# Mutating an antibody Fv against a mycobacterial DUF2188 protein

The target was a DUF2188 domain-containing protein from Mycobacteriaceae, possibly a single domain of it. The site spanned several strands, neighbouring loops and the C-terminal tail. All structures and effects described here came from structure prediction and may not match real binding.

Target sequence: MTTKWDVVVIEPTDPGITKPSDEELQATTIDGADEADARQIYADRLRATENRPHTAVQLRCEGRIIEHWPPR

Starting Fv: VH: QVQLQESGPGLVKPSETLSLTCTVSGGSISNRYWSWIRQPPGKGLEWIGYIESSGSSNYNPSLKSRVTISVDTSKKQFSLKLSSVTAADTAVYYCARLKILYWGIAAGIWGQGTMVTVSS VL: QSALTQPASVSGSPGQSITISCTGTSSDIGGSYPVSWYQQHPGKAPKFMIYDDSDRPSGVSNRFSGSKSGNTASLTISGLQAEDEADYYCSSYTDSNHLAFGGGTKLTVL

Predicted starting complex, target first:
Amino acid sequence: MTTKWDVVVIEPTDPGITKPSDEELQATTIDGADEADARQIYADRLRATENRPHTAVQLRCEGRIIEHWPPR
Amino acid sequence: QVQLQESGPGLVKPSETLSLTCTVSGGSISNRYWSWIRQPPGKGLEWIGYIESSGSSNYNPSLKSRVTISVDTSKKQFSLKLSSVTAADTAVYYCARLKILYWGIAAGIWGQGTMVTVSS
Amino acid sequence: QSALTQPASVSGSPGQSITISCTGTSSDIGGSYPVSWYQQHPGKAPKFMIYDDSDRPSGVSNRFSGSKSGNTASLTISGLQAEDEADYYCSSYTDSNHLAFGGGTKLTVL
């Protein structure tokens, strides 16, 4: 059996929301075919979020967060 | 406004499987995290686990061998099965929608809770 | 993961301020993972009071405030009222993707 790798994009459900305390975030999971593919997806999404507020990207292995942007 | 309602049998015999359903109304089920949390009488809250709308799940290690959480997006429902129950599993069971944060989660929306008693 | 430590009980008089502590480790609170707080009256579901250390959901009074320093998070209730008498739970996300809860604190208003 192969190890599951995926990428999660966390972003606002309503792109017009500006109030921090009421903002709803959603999570979209993108499966990688393997680790290398997932790391490429992560890198691509990292670049795509460079200019988007209220967005985070996670690289996961078997559900554990391996990388997170923004950094802690 | 999102609402959550627990349903299922309030009495389960030892060694059998506890089975609960949470029905979601007033919101989308997609791209969310759905959780079960329980509270034995007179005791604190214990996180059981959550499921992502995509079907990926994460369970409390102390319970993971006995727990299955499932989601049915077409019915706007998610469920808990807890196998091989004992008296220690007697608790109020809450379903919850998790609030997604940049660095984690929190239990944002709670159901009313349903009491499940494990007894002969 | 590790349980979060709360005092078993605290008490205060109407109008006073009280603080409830919640202590964890570097795997949760100390690792900059978000803390949330819940209020529970007897027989009721927990109510979402504070998330992301200090943010209040819509409808929660500004008498409730949260803070965090090192391994310890705090919930402060100012202008204490009789209806604040309840159990209070802290919670933190962890580095193993768990949602950890504290043992709860019973607040008595005298």

Antibody residues are marked HC (heavy chain) or LC (light chain) and numbered sequentially along each chain; unmarked residues are the target's. Initially, HC CDR1 lay along the Leu25–Ala27 strand, HC CDR2 reached Thr29 and Arg60, and HC CDR3 stretched from Glu23 across Ala56 to Arg72.

## Candidate 1: HC Tyr33Leu, HC Tyr102Asn, LC Arg56Asp

Predicted binding was far weaker with these mutations, and no reliable pose emerged. HC Tyr33 had rested on Ala27, while HC Tyr102 had packed against Leu25, His54, Thr55 and Ala56. LC Arg56 had lacked stable contacts. Losing two aromatic rings plausibly removed needed packing, although the mutations could not be separated.

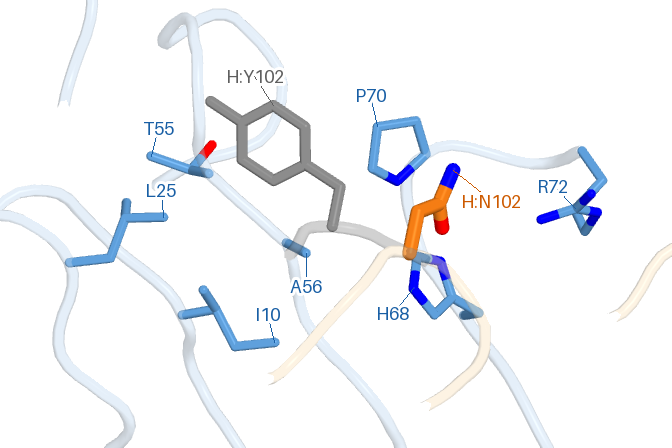
HC Tyr102Asn near Leu25, Thr55, Ala56 and His68, with the old side chain gray, the new one orange and target residues blue. The close-ups each come from a single predicted structure, whose polar contacts are dashed; some don't hold up in repeat predictions, and the text doesn't count them.

## Candidate 2: HC Arg32His, HC Glu52Pro

This pair was expected to reduce affinity sharply, again leaving the complex uncertain. HC Arg32 in CDR1 had hydrogen-bonded to the Leu25 backbone; HC Glu52 in CDR2 had bonded to Thr29 and formed a salt bridge with Arg60. Histidine has less reach than arginine, and proline is uncharged and rigid, so either could have been responsible.

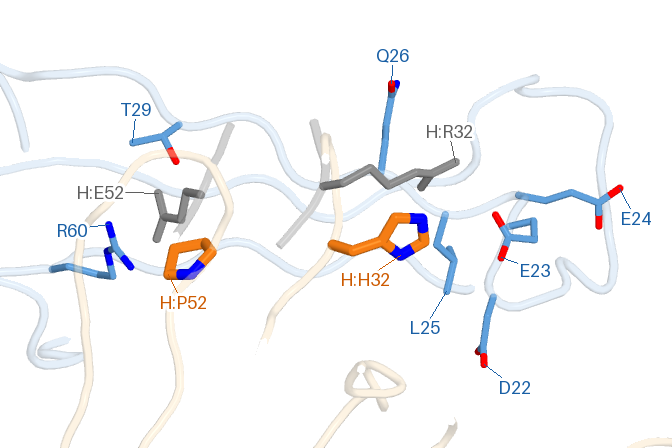
HC Arg32His and HC Glu52Pro with Glu24, Leu25, Thr29 and Arg60.

## Candidate 3: LC Tyr93Asp

This CDR3 mutation outperformed the starting design in silico and was carried forward. The tyrosine had only grazed Ile65, and the aspartate made no lasting contact. Nearby, LC Asp95 gained a salt bridge with Arg64, while HC Asn31 lost packing on Ala27 and LC Asn97 lost its bond to the Gly63 backbone. The benefit was probably indirect, perhaps from the loop resettling.

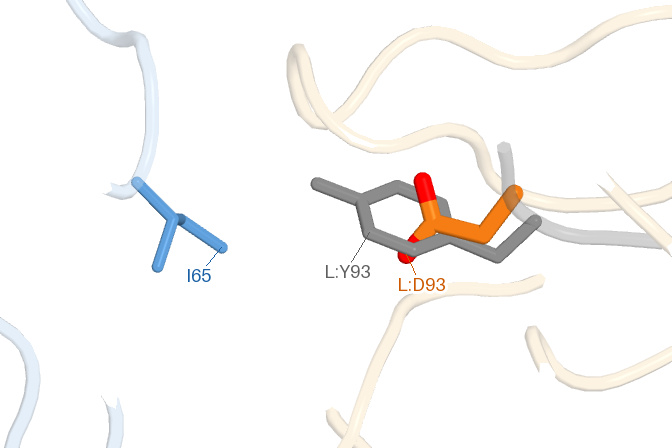
LC Tyr93Asp beside Ile65.

## Candidate 4: LC Ser32Asp, LC Tyr33Gly

These CDR1 mutations left predicted binding about unchanged and were not adopted. LC Asp32 kept the serine's backbone hydrogen bond to Arg72 and added packing there, while glycine gave up the tyrosine's packing on that same arginine.

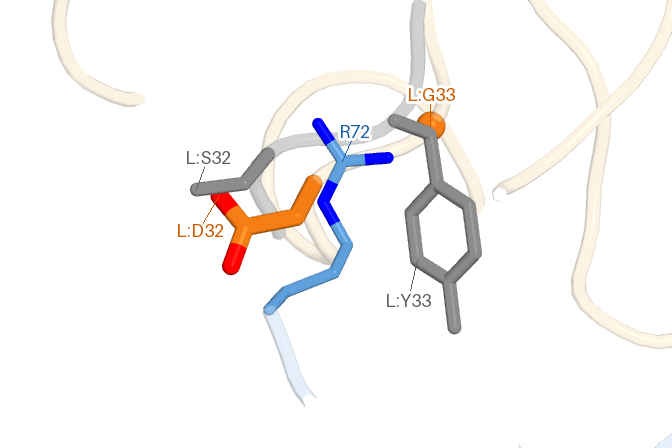
LC Ser32Asp and LC Tyr33Gly beside Arg72.

## Candidate 5: HC Arg97His, HC Leu101Gln, LC Pro57His

Together, these were predicted to be severely damaging. HC position 97 in CDR3 lost a faint contact with Glu23, HC position 101 still skimmed Ile10 and Leu25, and LC position 57 shifted from Asp22 toward Glu23. Such marginal contacts did not explain the drop, though removing positive charge beside an acidic stretch may have contributed.

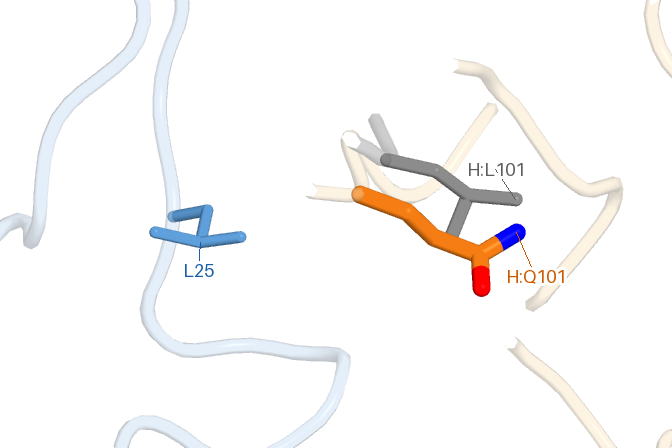
HC Leu101Gln beside Leu25.

## Candidate 6: LC Tyr33Gly

Alone, this mutation was predicted to be tolerated, and the best design so far stood. Packing on Arg72 dwindled to a light touch, suggesting that the ring had contributed little.

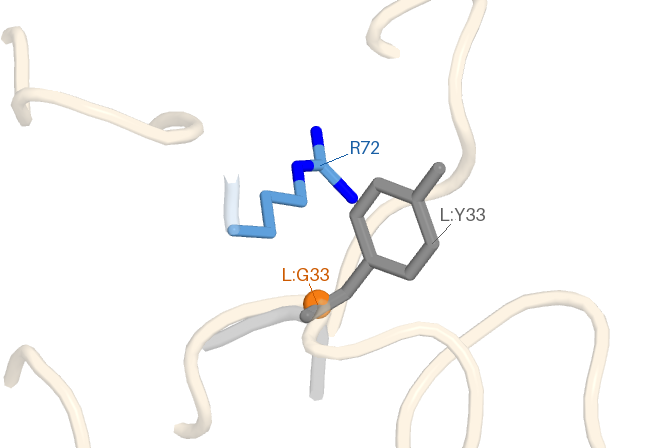
LC Tyr33Gly beside Arg72.

## Candidate 7: HC Trp103Asp, LC Asp95Asn

The pair was expected to hurt affinity. HC Trp103 in CDR3 had packed against His68, Pro70 and Arg72 and hydrogen-bonded to His68 and the Pro70 backbone. Aspartate kept only the bond from its own backbone to Arg72, apparently a poor exchange for a broad ring. LC Asn95 also lost the Arg64 salt bridge, so both mutations were suspects.

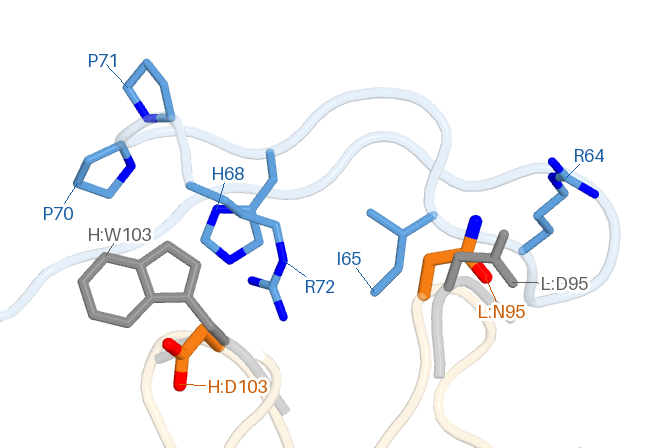
HC Trp103Asp and LC Asp95Asn with Arg64, His68, Pro70 and Arg72.

## Candidate 8: HC Asn31Trp

This single CDR1 mutation underperformed drastically in silico and yielded no dependable pose. The asparagine had packed on Gln26 and made a backbone-to-backbone hydrogen bond with Ala27. Such pairing requires a close approach, which the bulky indole probably obstructed.

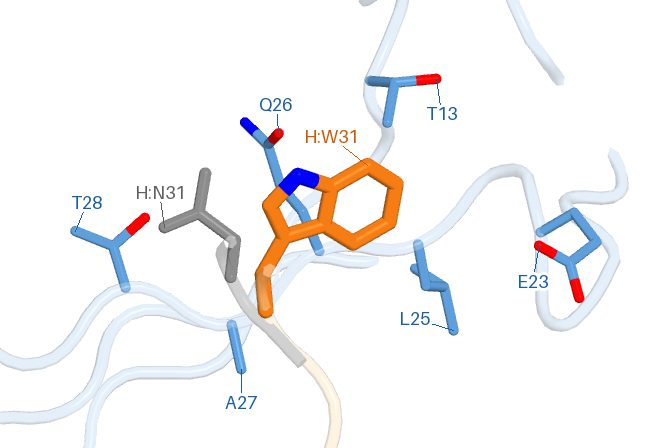
HC Asn31Trp near Leu25, Gln26, Ala27 and Thr28.

## Candidate 9: HC Tyr102Ile, LC Tyr33Gly

These mutations were expected to enhance affinity, and both entered the best design so far. HC Ile102 gave up the tyrosine's hydrogen bonds to His54 but kept the backbone bond to His68, and its packing spread from His54 and Thr55 to include Leu25, Ala56 and Pro70. LC Gly33 lost contact with Arg72. Because that mutation had been neutral alone, the gain likely came from isoleucine fitting this largely nonpolar patch.

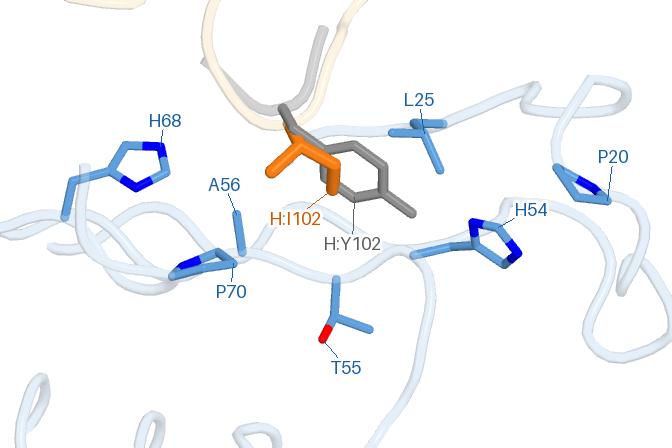
HC Tyr102Ile among Leu25, His54, Thr55, Ala56, His68 and Pro70.

## Candidate 10: LC Tyr51Thr

This framework mutation made little difference in silico and was not kept. The tyrosine's faint contact with Ser21 disappeared, while LC Ser32 gained a hydrogen bond to Arg72. The ring seemed dispensable at this edge.

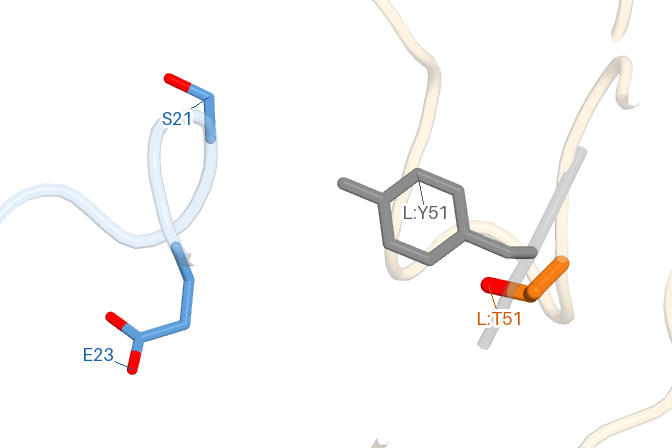
LC Tyr51Thr near Ser21 and Glu23.

## Candidate 11: HC Ser54Gly, HC Ile102Trp, LC Asp95Asn

Predicted binding became much weaker with this combination. HC Trp102 bonded to the Thr55 backbone and still met Ala56 and Pro70, but no longer packed on Leu25, His54 or Thr55, suggesting it was too large to settle in. However, LC position 95 also lost backbone pairing with Ile65, and HC position 54 lost a slight contact with Thr29.

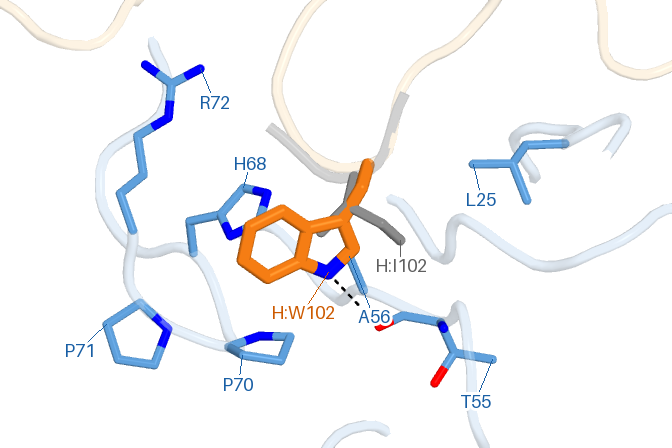
HC Ile102Trp near Leu25, Thr55, Ala56 and Pro70.

## Candidate 12: LC Gly31Ala, LC Ser32Arg

The pair was predicted to be roughly neutral and was set aside. Both CDR1 positions went from brushing Arg72 to hydrogen-bonding with it, and LC Arg32 also packed against it. Extra contacts with this terminal residue brought no evident benefit, perhaps because a chain end is mobile.

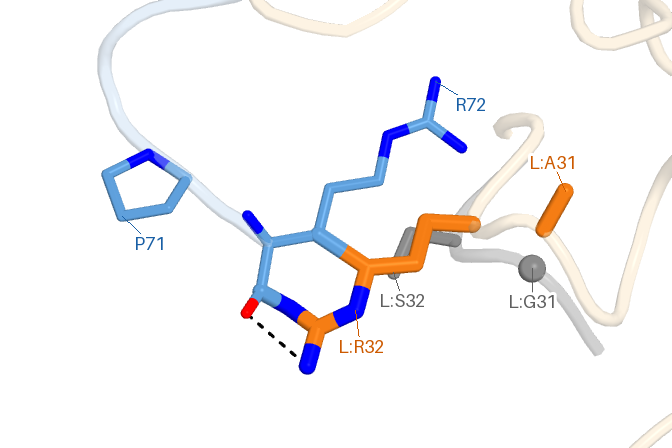
LC Ser32Arg and LC Gly31Ala near Pro71 and Arg72.

## Candidate 13: HC Arg32Lys

This conservative mutation was predicted to be tolerated, without displacing the best design so far. The arginine had been only loosely engaged, whereas lysine hydrogen-bonded to Thr13 and the Leu25 backbone. HC Trp103 exchanged packing on Pro71 for a bond to the Pro70 backbone. Either long, positive side chain appeared to suit position 32.

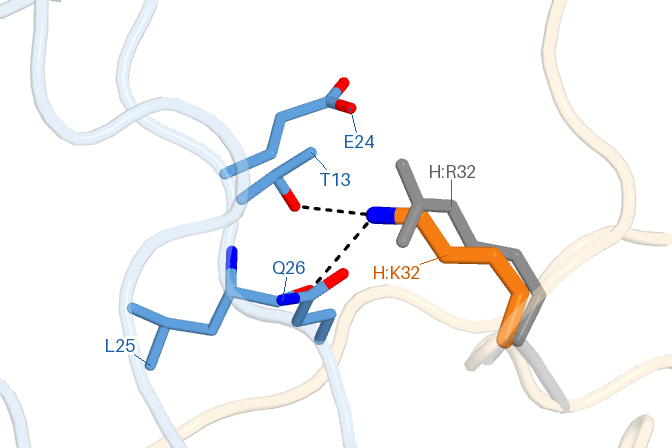
HC Arg32Lys with Thr13, Glu24, Leu25 and Gln26.

## Candidate 14: HC Tyr33Ile

Isoleucine here was expected to reduce affinity. Packing on Ala27 vanished and HC Ser56 lost its hydrogen bond to Lys4, although HC Trp103 gained one to the Pro70 backbone. The shorter, branched side chain apparently could not reach the surface that the flat ring had covered.

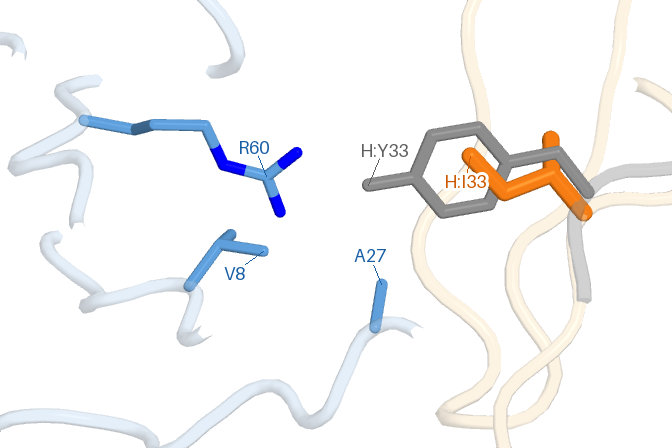
HC Tyr33Ile near Val8, Ala27 and Arg60.

## Candidate 15: HC Glu52Leu, HC Leu101Val, HC Ile102Thr

This trio underperformed by a wide margin in silico. HC Leu52 lost the Thr29 hydrogen bond and Arg60 salt bridge, HC Thr102 packed only on Ala56, and HC Val101 remained peripheral. The HC Arg97 bridge to Glu24 also broke. New bonds from HC Arg32 to Glu23 and HC Tyr50 to Arg60 evidently did not offset the lost charge pairing and nonpolar packing.

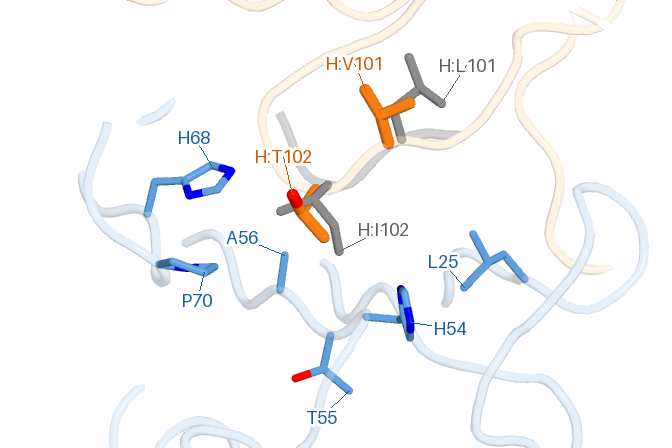
HC Ile102Thr and HC Leu101Val near Leu25, His54, Ala56 and Pro70.

## Candidate 16: HC Arg32Lys, HC Leu101Asp, LC Gly31Glu

These mutations were expected to hurt affinity badly. HC Lys32 bonded to the Asp22 and Leu25 backbones, and LC position 31 still only grazed Arg72. HC Asp101 lost the leucine's light contact with Leu25, HC Ile102 left Leu25 and Pro70, and HC Arg97 switched from Glu24 to Glu23. Since the lysine had been tolerated alone, a charge beside nonpolar Ile10 was a plausible but unproven cause.

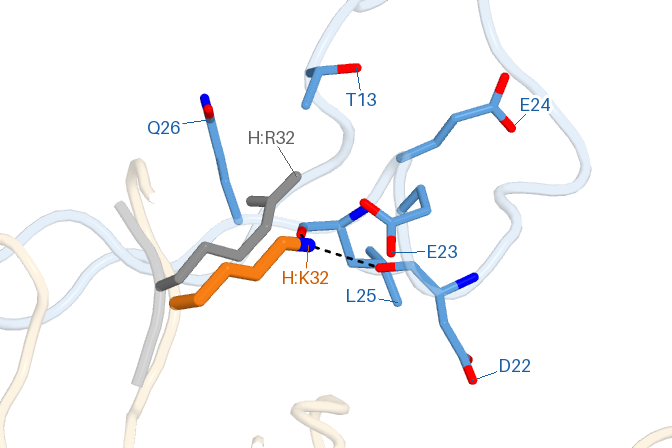
HC Arg32Lys with Asp22, Glu23, Glu24 and Leu25.

## Candidate 17: HC Tyr33Trp, HC Ile100Met

Predicted binding was weaker for this pair. HC Trp33 kept Ala27 and added Val8, but HC Met100 in CDR3 held only Ile10 and Ala27, losing the isoleucine's packing on Leu25 and Gln26. HC Ile102 also left Leu25, and the HC Arg97 bridge to Glu24 broke, while HC Arg32 paired with Glu23. Either mutation could have unseated the loop.

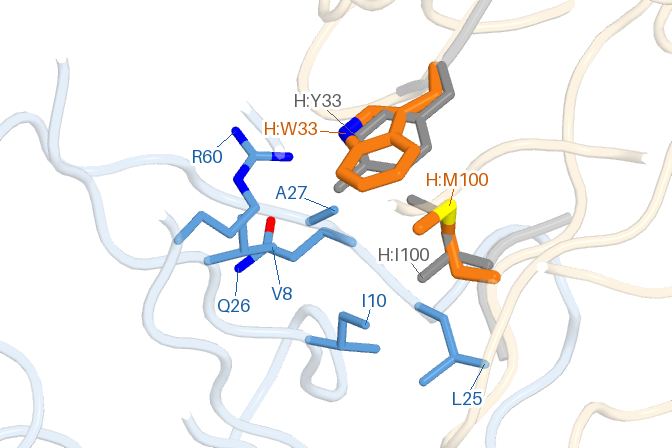
HC Ile100Met and HC Tyr33Trp with Val8, Ile10, Leu25, Gln26 and Ala27.

## Candidate 18: HC Ala107Val, LC Ser32Asp, LC Pro57Ala

This combination was predicted to be advantageous, and all its mutations were retained. Where serine had barely reached Arg72, LC Asp32 packed against it and bonded to it through its own backbone, placing negative charge near the arginine. HC position 107 in CDR3 and LC position 57 in CDR2 had no stable target contacts before or after. They may have acted indirectly, and the aspartate had brought no gain in candidate 4, so credit remained unassigned.

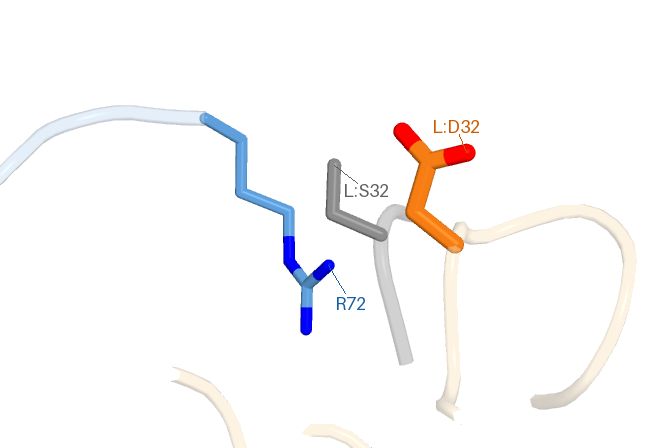
LC Ser32Asp beside Arg72.

## The resulting design

Candidate 18 was the best overall, with a confidently modelled interface and far stronger predicted binding than the starting Fv. It carried HC Tyr102Ile and Ala107Val, plus LC Ser32Asp, Tyr33Gly, Pro57Ala and Tyr93Asp.

Final Fv: VH: QVQLQESGPGLVKPSETLSLTCTVSGGSISNRYWSWIRQPPGKGLEWIGYIESSGSSNYNPSLKSRVTISVDTSKKQFSLKLSSVTAADTAVYYCARLKILIWGIAVGIWGQGTMVTVSS VL: QSALTQPASVSGSPGQSITISCTGTSSDIGGDGPVSWYQQHPGKAPKFMIYDDSDRASGVSNRFSGSKSGNTASLTISGLQAEDEADYYCSSDTDSNHLAFGGGTKLTVL

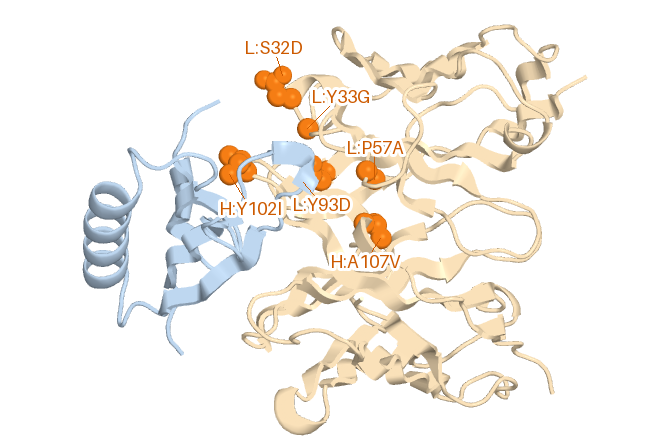
The final complex, with the target pale blue, the antibody pale orange and side chains differing from the start as orange spheres.

## What this target wants from a binder

The predictions favored an interface carried by HC CDR3: branched, nonpolar HC Ile100 over Ile10 and Leu25–Ala27, HC Ile102 between Leu25, His54–Ala56 and Pro70, and aromatic HC Trp103 along His68 and Pro70–Arg72. Beside these, they favored compact HC Asn31 pairing with the Ala27 backbone and HC Tyr33 covering that residue.

Complementary charges surrounded this core, with HC Arg32 and HC Arg97 facing Glu24 and HC Glu52 facing Arg60. The light chain was more permissive, favoring LC Asp93, accommodating LC Asp32 near Arg72, and tolerating loss of the LC Tyr33 or LC Tyr51 ring.

The clearest predicted liabilities were tryptophan at HC position 31 and isoleucine at HC position 33. Evidence from combined mutations also argued against polar residues at HC positions 101–103, replacing HC Ile100, enlarging HC Ile102 to tryptophan, and removing the charge of HC Glu52, HC Arg97 or LC Asp95.